# A nanobody at the threonine loop of phosphopantetheine adenylyltransferase

A threonine sits on a loop beside a pocket in Bacteroidales phosphopantetheine adenylyltransferase, an enzyme of coenzyme A synthesis. The starting nanobody reached it with CDR3, while its other loops and framework lay against the surrounding surface. All structures and binding effects here were computed, not measured.

Target: MTQVSTNKRTALFPGTFNPFTAGHADIARRGLAIFDELIIGVGINASKPKADAEAVLEPIRRLFAGEPRIRVEAYSGLTVDAARQFGATALLRGVRSAKDYDYERDMADINHQLSGIESVILFSKPELGAISSSVVRELQAYGVDTSAFLPK

Starting nanobody: QVQLQESGGGLVQAGSSLRLACAATGSDYPFDNFGWYRQAPGKQRGMVAIILPVGRSVYADSVKGRFTISRDNAKNTVYLQMNSLKPEDTATYYCHAELNLGMGNEDLVENYWGQGTQVTVSS

Folding the sequences together gives this model.
Amino acid sequence: MTQVSTNKRTALFPGTFNPFTAGHADIARRGLAIFDELIIGVGINASKPKADAEAVLEPIRRLFAGEPRIRVEAYSGLTVDAARQFGATALLRGVRSAKDYDYERDMADINHQLSGIESVILFSKPELGAISSSVVRELQAYGVDTSAFLPK
Amino acid sequence: QVQLQESGGGLVQAGSSLRLACAATGSDYPFDNFGWYRQAPGKQRGMVAIILPVGRSVYADSVKGRFTISRDNAKNTVYLQMNSLKPEDTATYYCHAELNLGMGNEDLVENYWGQGTQVTVSS
């Protein structure tokens, strides 16, 4: 039986991810029900030290070391240019609220105008919707255990 | 324009209770997180409690079991019930509210602070 060759569907999941949370991990894993491959793209300012970027990337790479369909890459500049560079044909984003939706709708329209690349939105699970990188960083600054907000 | 107004502070004896409230106005969206922070003279501001939109709460160790944070999303108001107050709880208490305007985009986090309310606990 000859296997039918199919086009690979690759999405870029872009963000600053400082840190990557349980909410982000849920979106990434569910993205693989839609896409054959996922690139977690960590957006960095080109003026920031490389060591700062690696501190964000390394935990994510470790988390997905056993998942060959997920790559973790840094990028700078426009997200749609990174999508092209990485061979992604869509952007994956998550929304937790109507506020997130308003932002993501606007960004999806801009990115489509710039590139023709479509955005796919997944809705956060209710129990994960409140988790944010800013809360995690705040709690860590005060020495509070944040393991419940980080991916397993 | 977002404004946070604290109330409920005062002078009480050790062992007493107080309830702080913070009303948030001027946002087109519900706030994601509320928090209470405190600062005693000569000290850095410290976290007391944070409450997430779905009611999950995190407390500083020094107040666990004595303080309870709660929120009323319909009123955009956060509360701090302070029981078994001790002299070391004496501080200016500040309300904090956060709008997180994009998942995974830390540059889109807005932070708002109240002016503070004084809590003084005498021995």

Numbering is sequential along each chain, with no antibody scheme. Changed residues always belong to the binder, and their contact partners to the target. Each variant was built on the current lead, initially the starting nanobody.

## The CDR3 tip and the flanking loops

The first variant combined R56S and G104L. Arg56 had rested on Phe149, and Gly104 had hydrogen-bonded through its backbone to Thr16 and His24. Predicted binding was judged worse. No reliable pose emerged, perhaps because leucine crowded the loop tip.

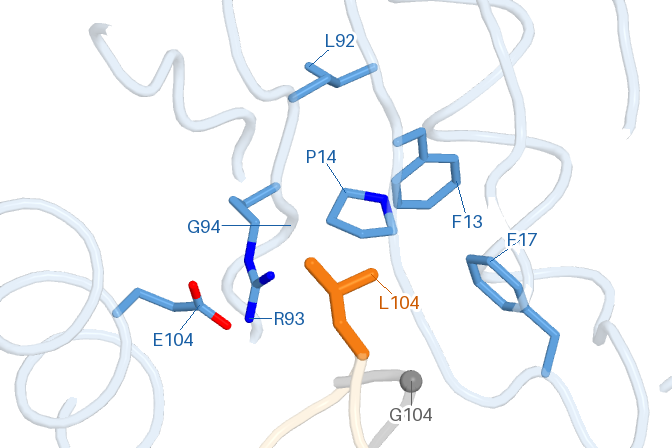
G104L near target Phe13, Phe17 and Arg93, with the old residue gray, the new one orange and target residues blue. Each close-up shows one of several predicted models, with close polar atoms joined by dashes; some don't hold up in repeat predictions, and the text doesn't count them.

Next came Y29F, L52D, L99F and G104W. Tyr29 and Leu99 had touched Lys99, with Tyr29 also hydrogen-bonding to Asp102. Leu52 had met Ala130, Val135 and Phe149, and Gly104 had held Thr16 and His24. The outcome for modelled engagement was a large loss. The pose was uncertain; bulk at the tip and charge on a hydrophobic patch were both plausible causes.

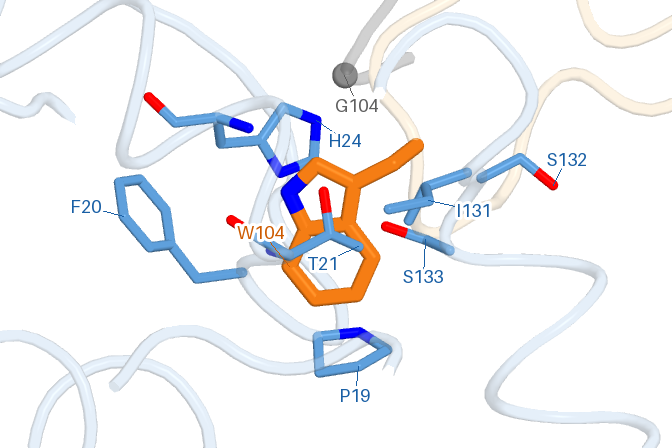
G104W laid onto the earlier pose, near target Phe20, His24 and Ser132.

N100Q and G104R replaced the same glycine and an asparagine bonded to Arg96 and Lys99. With them, predicted affinity fell sharply. The binder could not be placed reliably, again suggesting too little room for a large residue at 104.

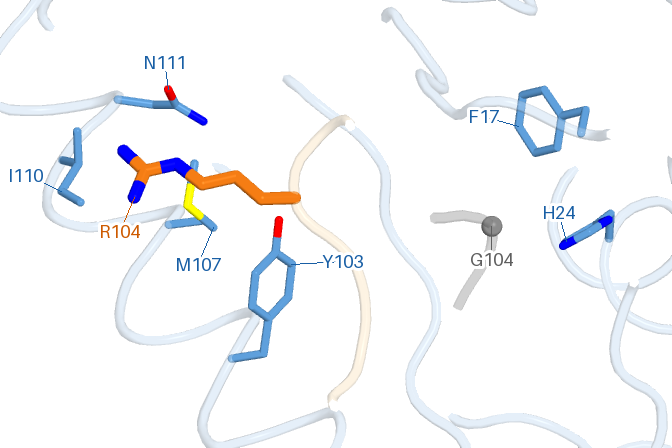
G104R laid onto the earlier pose, near target Phe17, His24 and Tyr103.

Y29I and R56S removed the tyrosine beside Lys99 and Asp102 and the arginine on Phe149. Introducing them greatly decreased expected affinity. Isoleucine cannot supply tyrosine's hydrogen bond, but without a dependable pose the cause remained open.

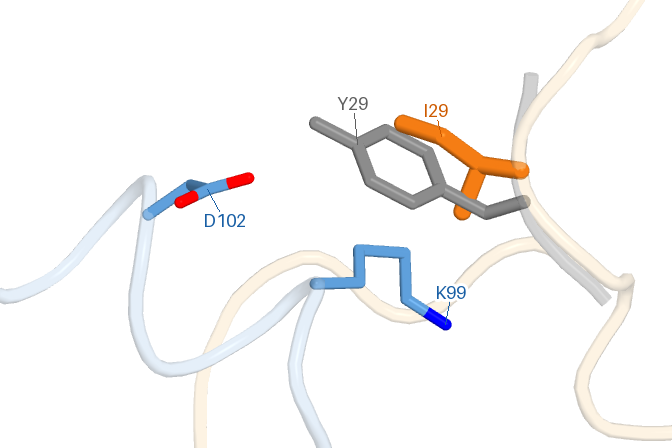
Y29I beside target Lys99 and Asp102.

## Between the target's Lys99 and Arg137

L101Y and E106D altered a leucine lying against Lys99 and a glutamate that held Thr16 and formed a salt bridge with Arg137. Computed binding was judged far better, and this became the current lead. Tyr101 stayed on Lys99. Asp106 kept the bridge and added hydrogen bonds to Thr16 and the Asn18 backbone, so the shorter acid may have fitted this loop better, though neither change was tested alone.

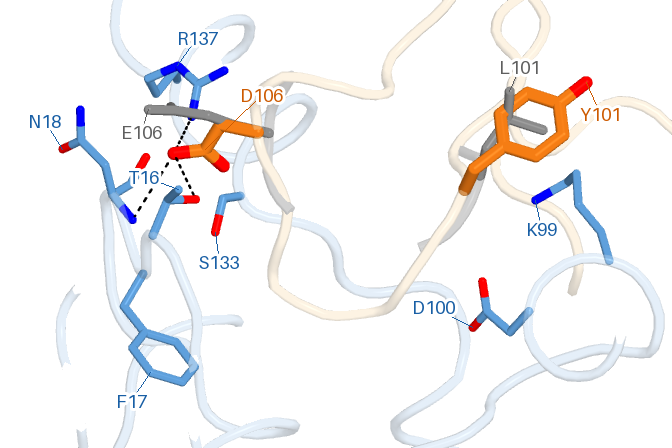
E106D and L101Y with target Thr16, Asn18, Lys99 and Arg137.

P53H and Y101R changed residues resting on Ala130 and Lys99, respectively. The predicted outcome was a loss. His53 only grazed Ala130, and binder Asn100 lost a hydrogen bond to Ser134. Arg101 still met Lys99, where another positive charge was probably unwelcome.

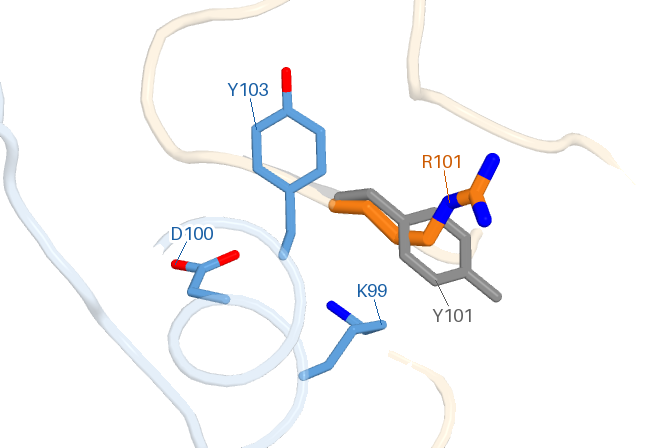
Y101R with target Lys99, Asp100 and Tyr103.

G102S and V109E replaced a glycine whose backbone bonded to Asp100 and a valine against Ser134. Modelled affinity rose, and both were carried forward. Ser102 hydrogen-bonded to Arg93 and Glu104 and touched Tyr103, while Glu109 formed a salt bridge with Arg137. Both plausibly gave charged target residues suitable polar partners.

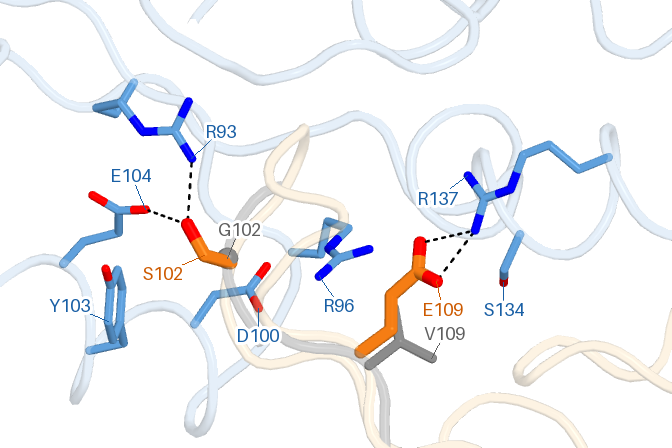
G102S and V109E with target Arg93, Glu104 and Arg137.

## Along the Thr16 loop and the adjoining pocket

N105P and D107N changed two residues that had only brushed Thr16 and other nearby residues. Introducing them greatly decreased predicted affinity. Pro105 remained peripheral, Asn107 had no steady partner, and binder Met103 lost contact with Gly23. The direct contacts explained little, though proline may have distorted CDR3.

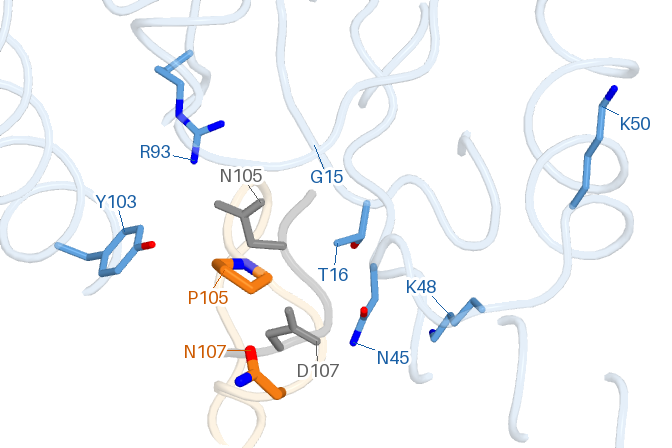
N105P and D107N near target Thr16, Asn45 and Tyr103.

Y29H, L52V, Y101N and D106Y followed. Both tyrosines had touched Lys99, Leu52 had met Ala130, and Asp106 had engaged Thr16, Asn18 and Arg137. Binding was computed to be far worse. No trustworthy pose resulted, and losing the aspartate's polar network was one likely contributor.

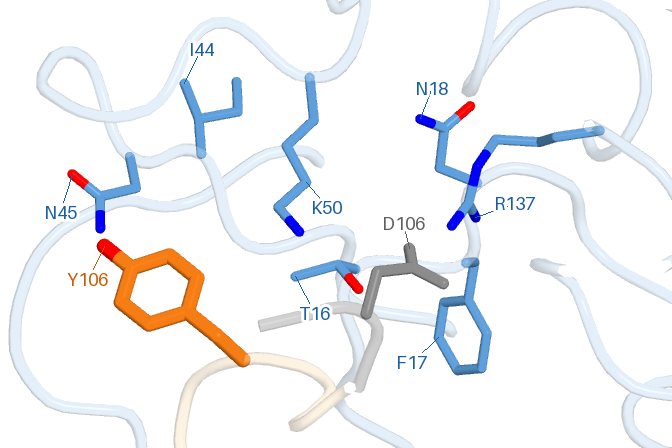
D106Y laid onto the earlier pose, near target Thr16, Asn18 and Arg137.

V58F, M103F, D106P and D107G came together. Val58 had touched Leu139 and Phe149, and Met103 had occupied the pocket lined by Gly23, His24, Ile27, Gly94 and Arg96. Asp106 had gripped the loop that Asp107 merely skimmed. The result for modelled engagement was a large loss. Both phenylalanines kept their predecessors' contacts, and Gly107 made no lasting one. Pro106 lost the hydrogen bonds and salt bridge, making it the likeliest culprit.

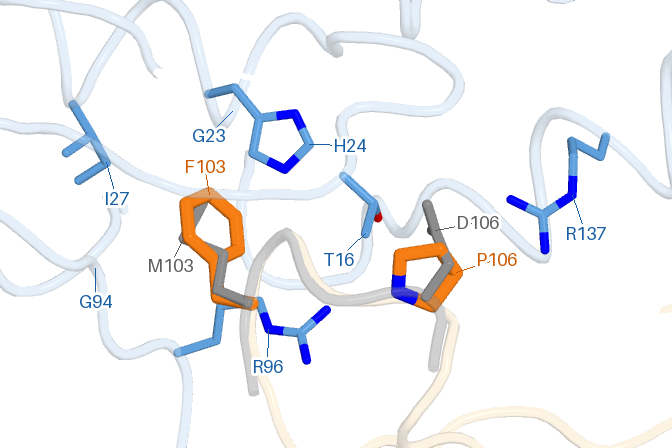
M103F and D106P with target Thr16, His24, Ile27 and Arg137.

N100R and Y101R replaced the asparagine bonded to Arg96 and Lys99 and the tyrosine on Lys99. Expected affinity fell steeply. Arg100 found new backbone partners in Gly129 and Ala130 but sat close to Arg96, as Arg101 did to Lys99. Binder Asp32 also lost its salt bridge to Lys99. Charge repulsion probably outweighed the gains.

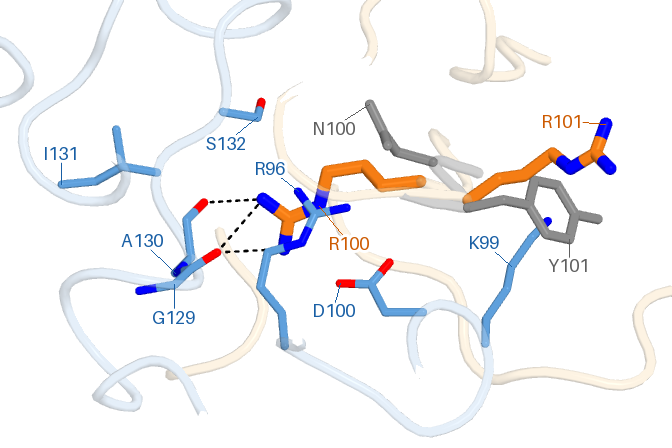
N100R and Y101R with target Arg96, Lys99 and Ala130.

Another variant carried P30I, V58F, G104A and L108A. Pro30 had grazed Lys99, Val58 had met Leu139 and Phe149, Gly104 had bonded to the Thr16 and Phe17 backbone, and Leu108 had leaned on Tyr103. The set increased predicted affinity and joined the current lead. Those contacts all persisted, and Ala104 additionally nestled against Phe17. A methyl group may have filled a space too small for larger side chains, although its contribution was not isolated.

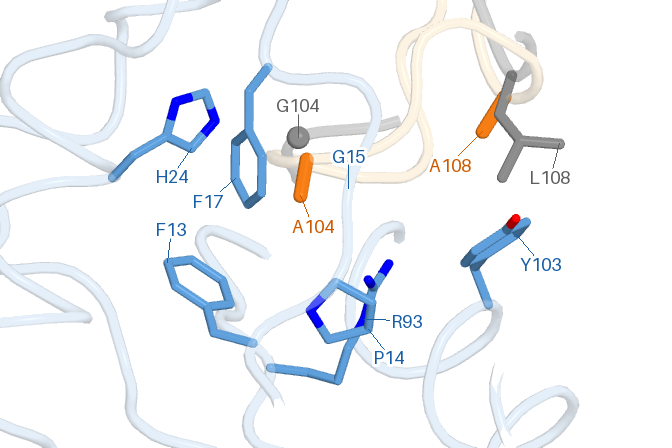
G104A and L108A with target Phe17, His24 and Tyr103.

D32K and M103F changed the aspartate paired with Lys99 and the pocket methionine. Modelled binding was judged far worse, and no clear pose emerged. Reversing the charge beside Lys99 probably hurt, though the rigid ring in the pocket could also have contributed.

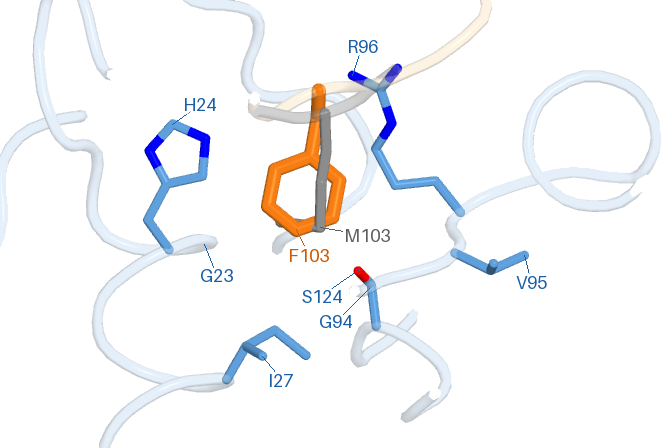
M103F among target Gly23, His24, Ile27 and Arg96.

## CDR1, CDR2 and their CDR3 neighbours

Y29D and I50V replaced the tyrosine spanning Lys99 and Asp102 and an isoleucine against Glu138. The computed outcome was a loss. Asp29 still touched Lys99 but no longer bonded to Asp102, which may have repelled it. Val50 only brushed Val135.

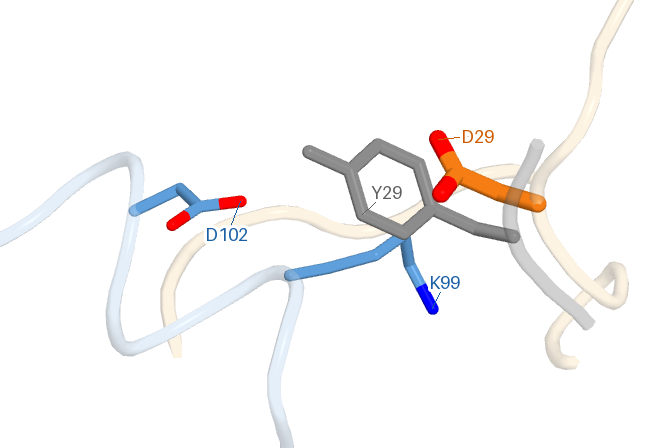
Y29D beside target Lys99 and Asp102.

Y29H, I50P, L52I and F58L changed those same two residues, plus the leucine on Ala130 and Val135 and the phenylalanine on Leu139 and Phe149. Predicted affinity dropped sharply. His29 lacked the Asp102 bond, Pro50 had no stable contact, Ile52 shifted to Phe149, and Leu58 retained only Leu139. Thinner packing across CDR2 probably contributed.

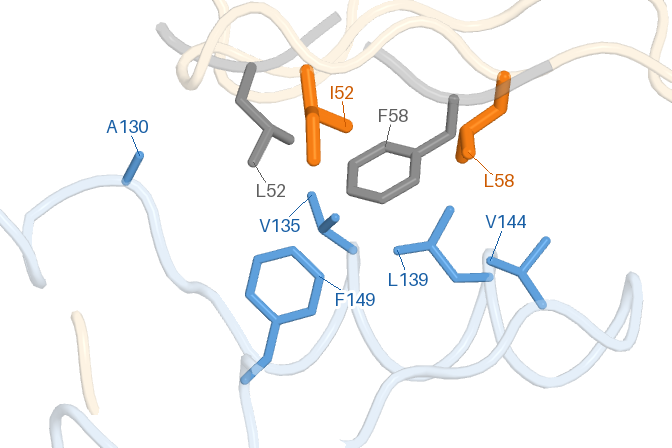
F58L and L52I with target Val135, Leu139 and Phe149.

D32E, V54G, R56Y and S102G altered the partners of Lys99, Ala130, Phe149 and Arg93, respectively. Introducing them greatly decreased expected affinity. Glu32 lost the salt bridge despite keeping its charge, Gly54 scarcely reached Ala130, and Tyr56 found no steady partner. Gly102 exchanged the serine's contacts for a backbone bond to Asp100. Several losses apparently added up.

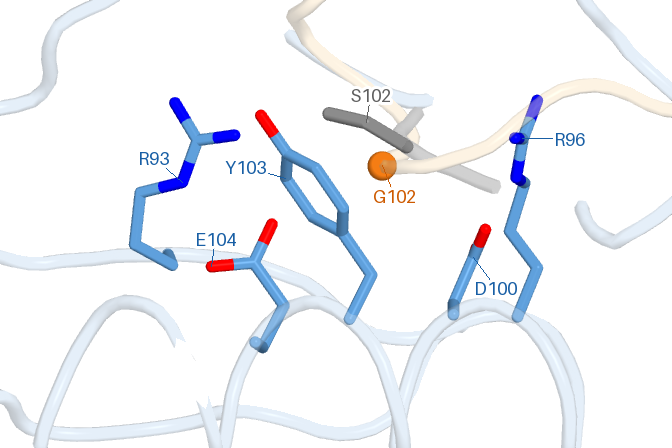
S102G with target Arg93, Asp100 and Tyr103.

Y29R, F58G, A104W and D106E replaced the tyrosine at Lys99 and Asp102, the phenylalanine on Leu139 and Phe149, and the alanine and aspartate holding the Thr16 loop. Predicted binding was judged far worse. With no reliable pose, the cause was uncertain, but crowding by tryptophan would fit the earlier results at 104.

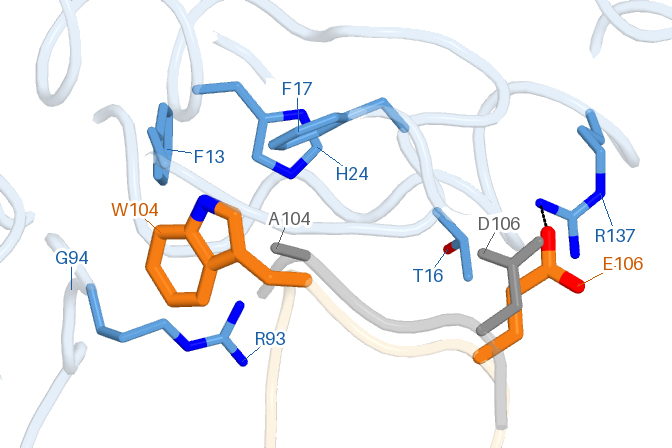
A104W and D106E with target Thr16, Phe17, His24 and Arg137.

## The whole interface

The best design carried P30I, V58F, L101Y, G102S, G104A, E106D, L108A and V109E. Its interface was modelled with confidence, and it was predicted to bind far better than the starting nanobody.

Final nanobody: QVQLQESGGGLVQAGSSLRLACAATGSDYIFDNFGWYRQAPGKQRGMVAIILPVGRSFYADSVKGRFTISRDNAKNTVYLQMNSLKPEDTATYYCHAELNYSMANDDAEENYWGQGTQVTVSS

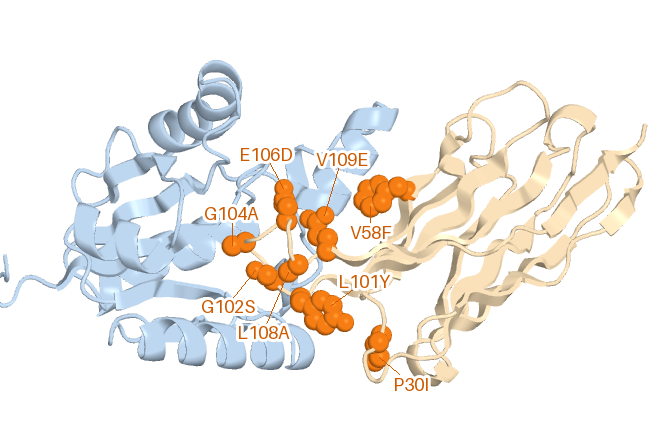
The final complex, with the target pale blue, the binder pale orange and changed side chains as orange spheres.

The predictions favored a CDR3 fitted closely to the target's Thr16 loop, with a tiny residue such as alanine at binder position 104 and aspartate at 106. Around these, they favored methionine at 103 in the pocket, serine at 102 toward Arg93, tyrosine at 101 against Lys99 and glutamate at 109 toward Arg137. Outside CDR3, they favored keeping binder Tyr29 and Asp32 by target Lys99, and a largely hydrophobic CDR2 over Ala130, Val135, Leu139 and Phe149.

Because changes always came in groups, these preferences remain inferences. The predictions argued against bulky side chains at 104, proline at 105 or 106, positive charges facing target Arg96 and Lys99, and stripping away CDR2 packing.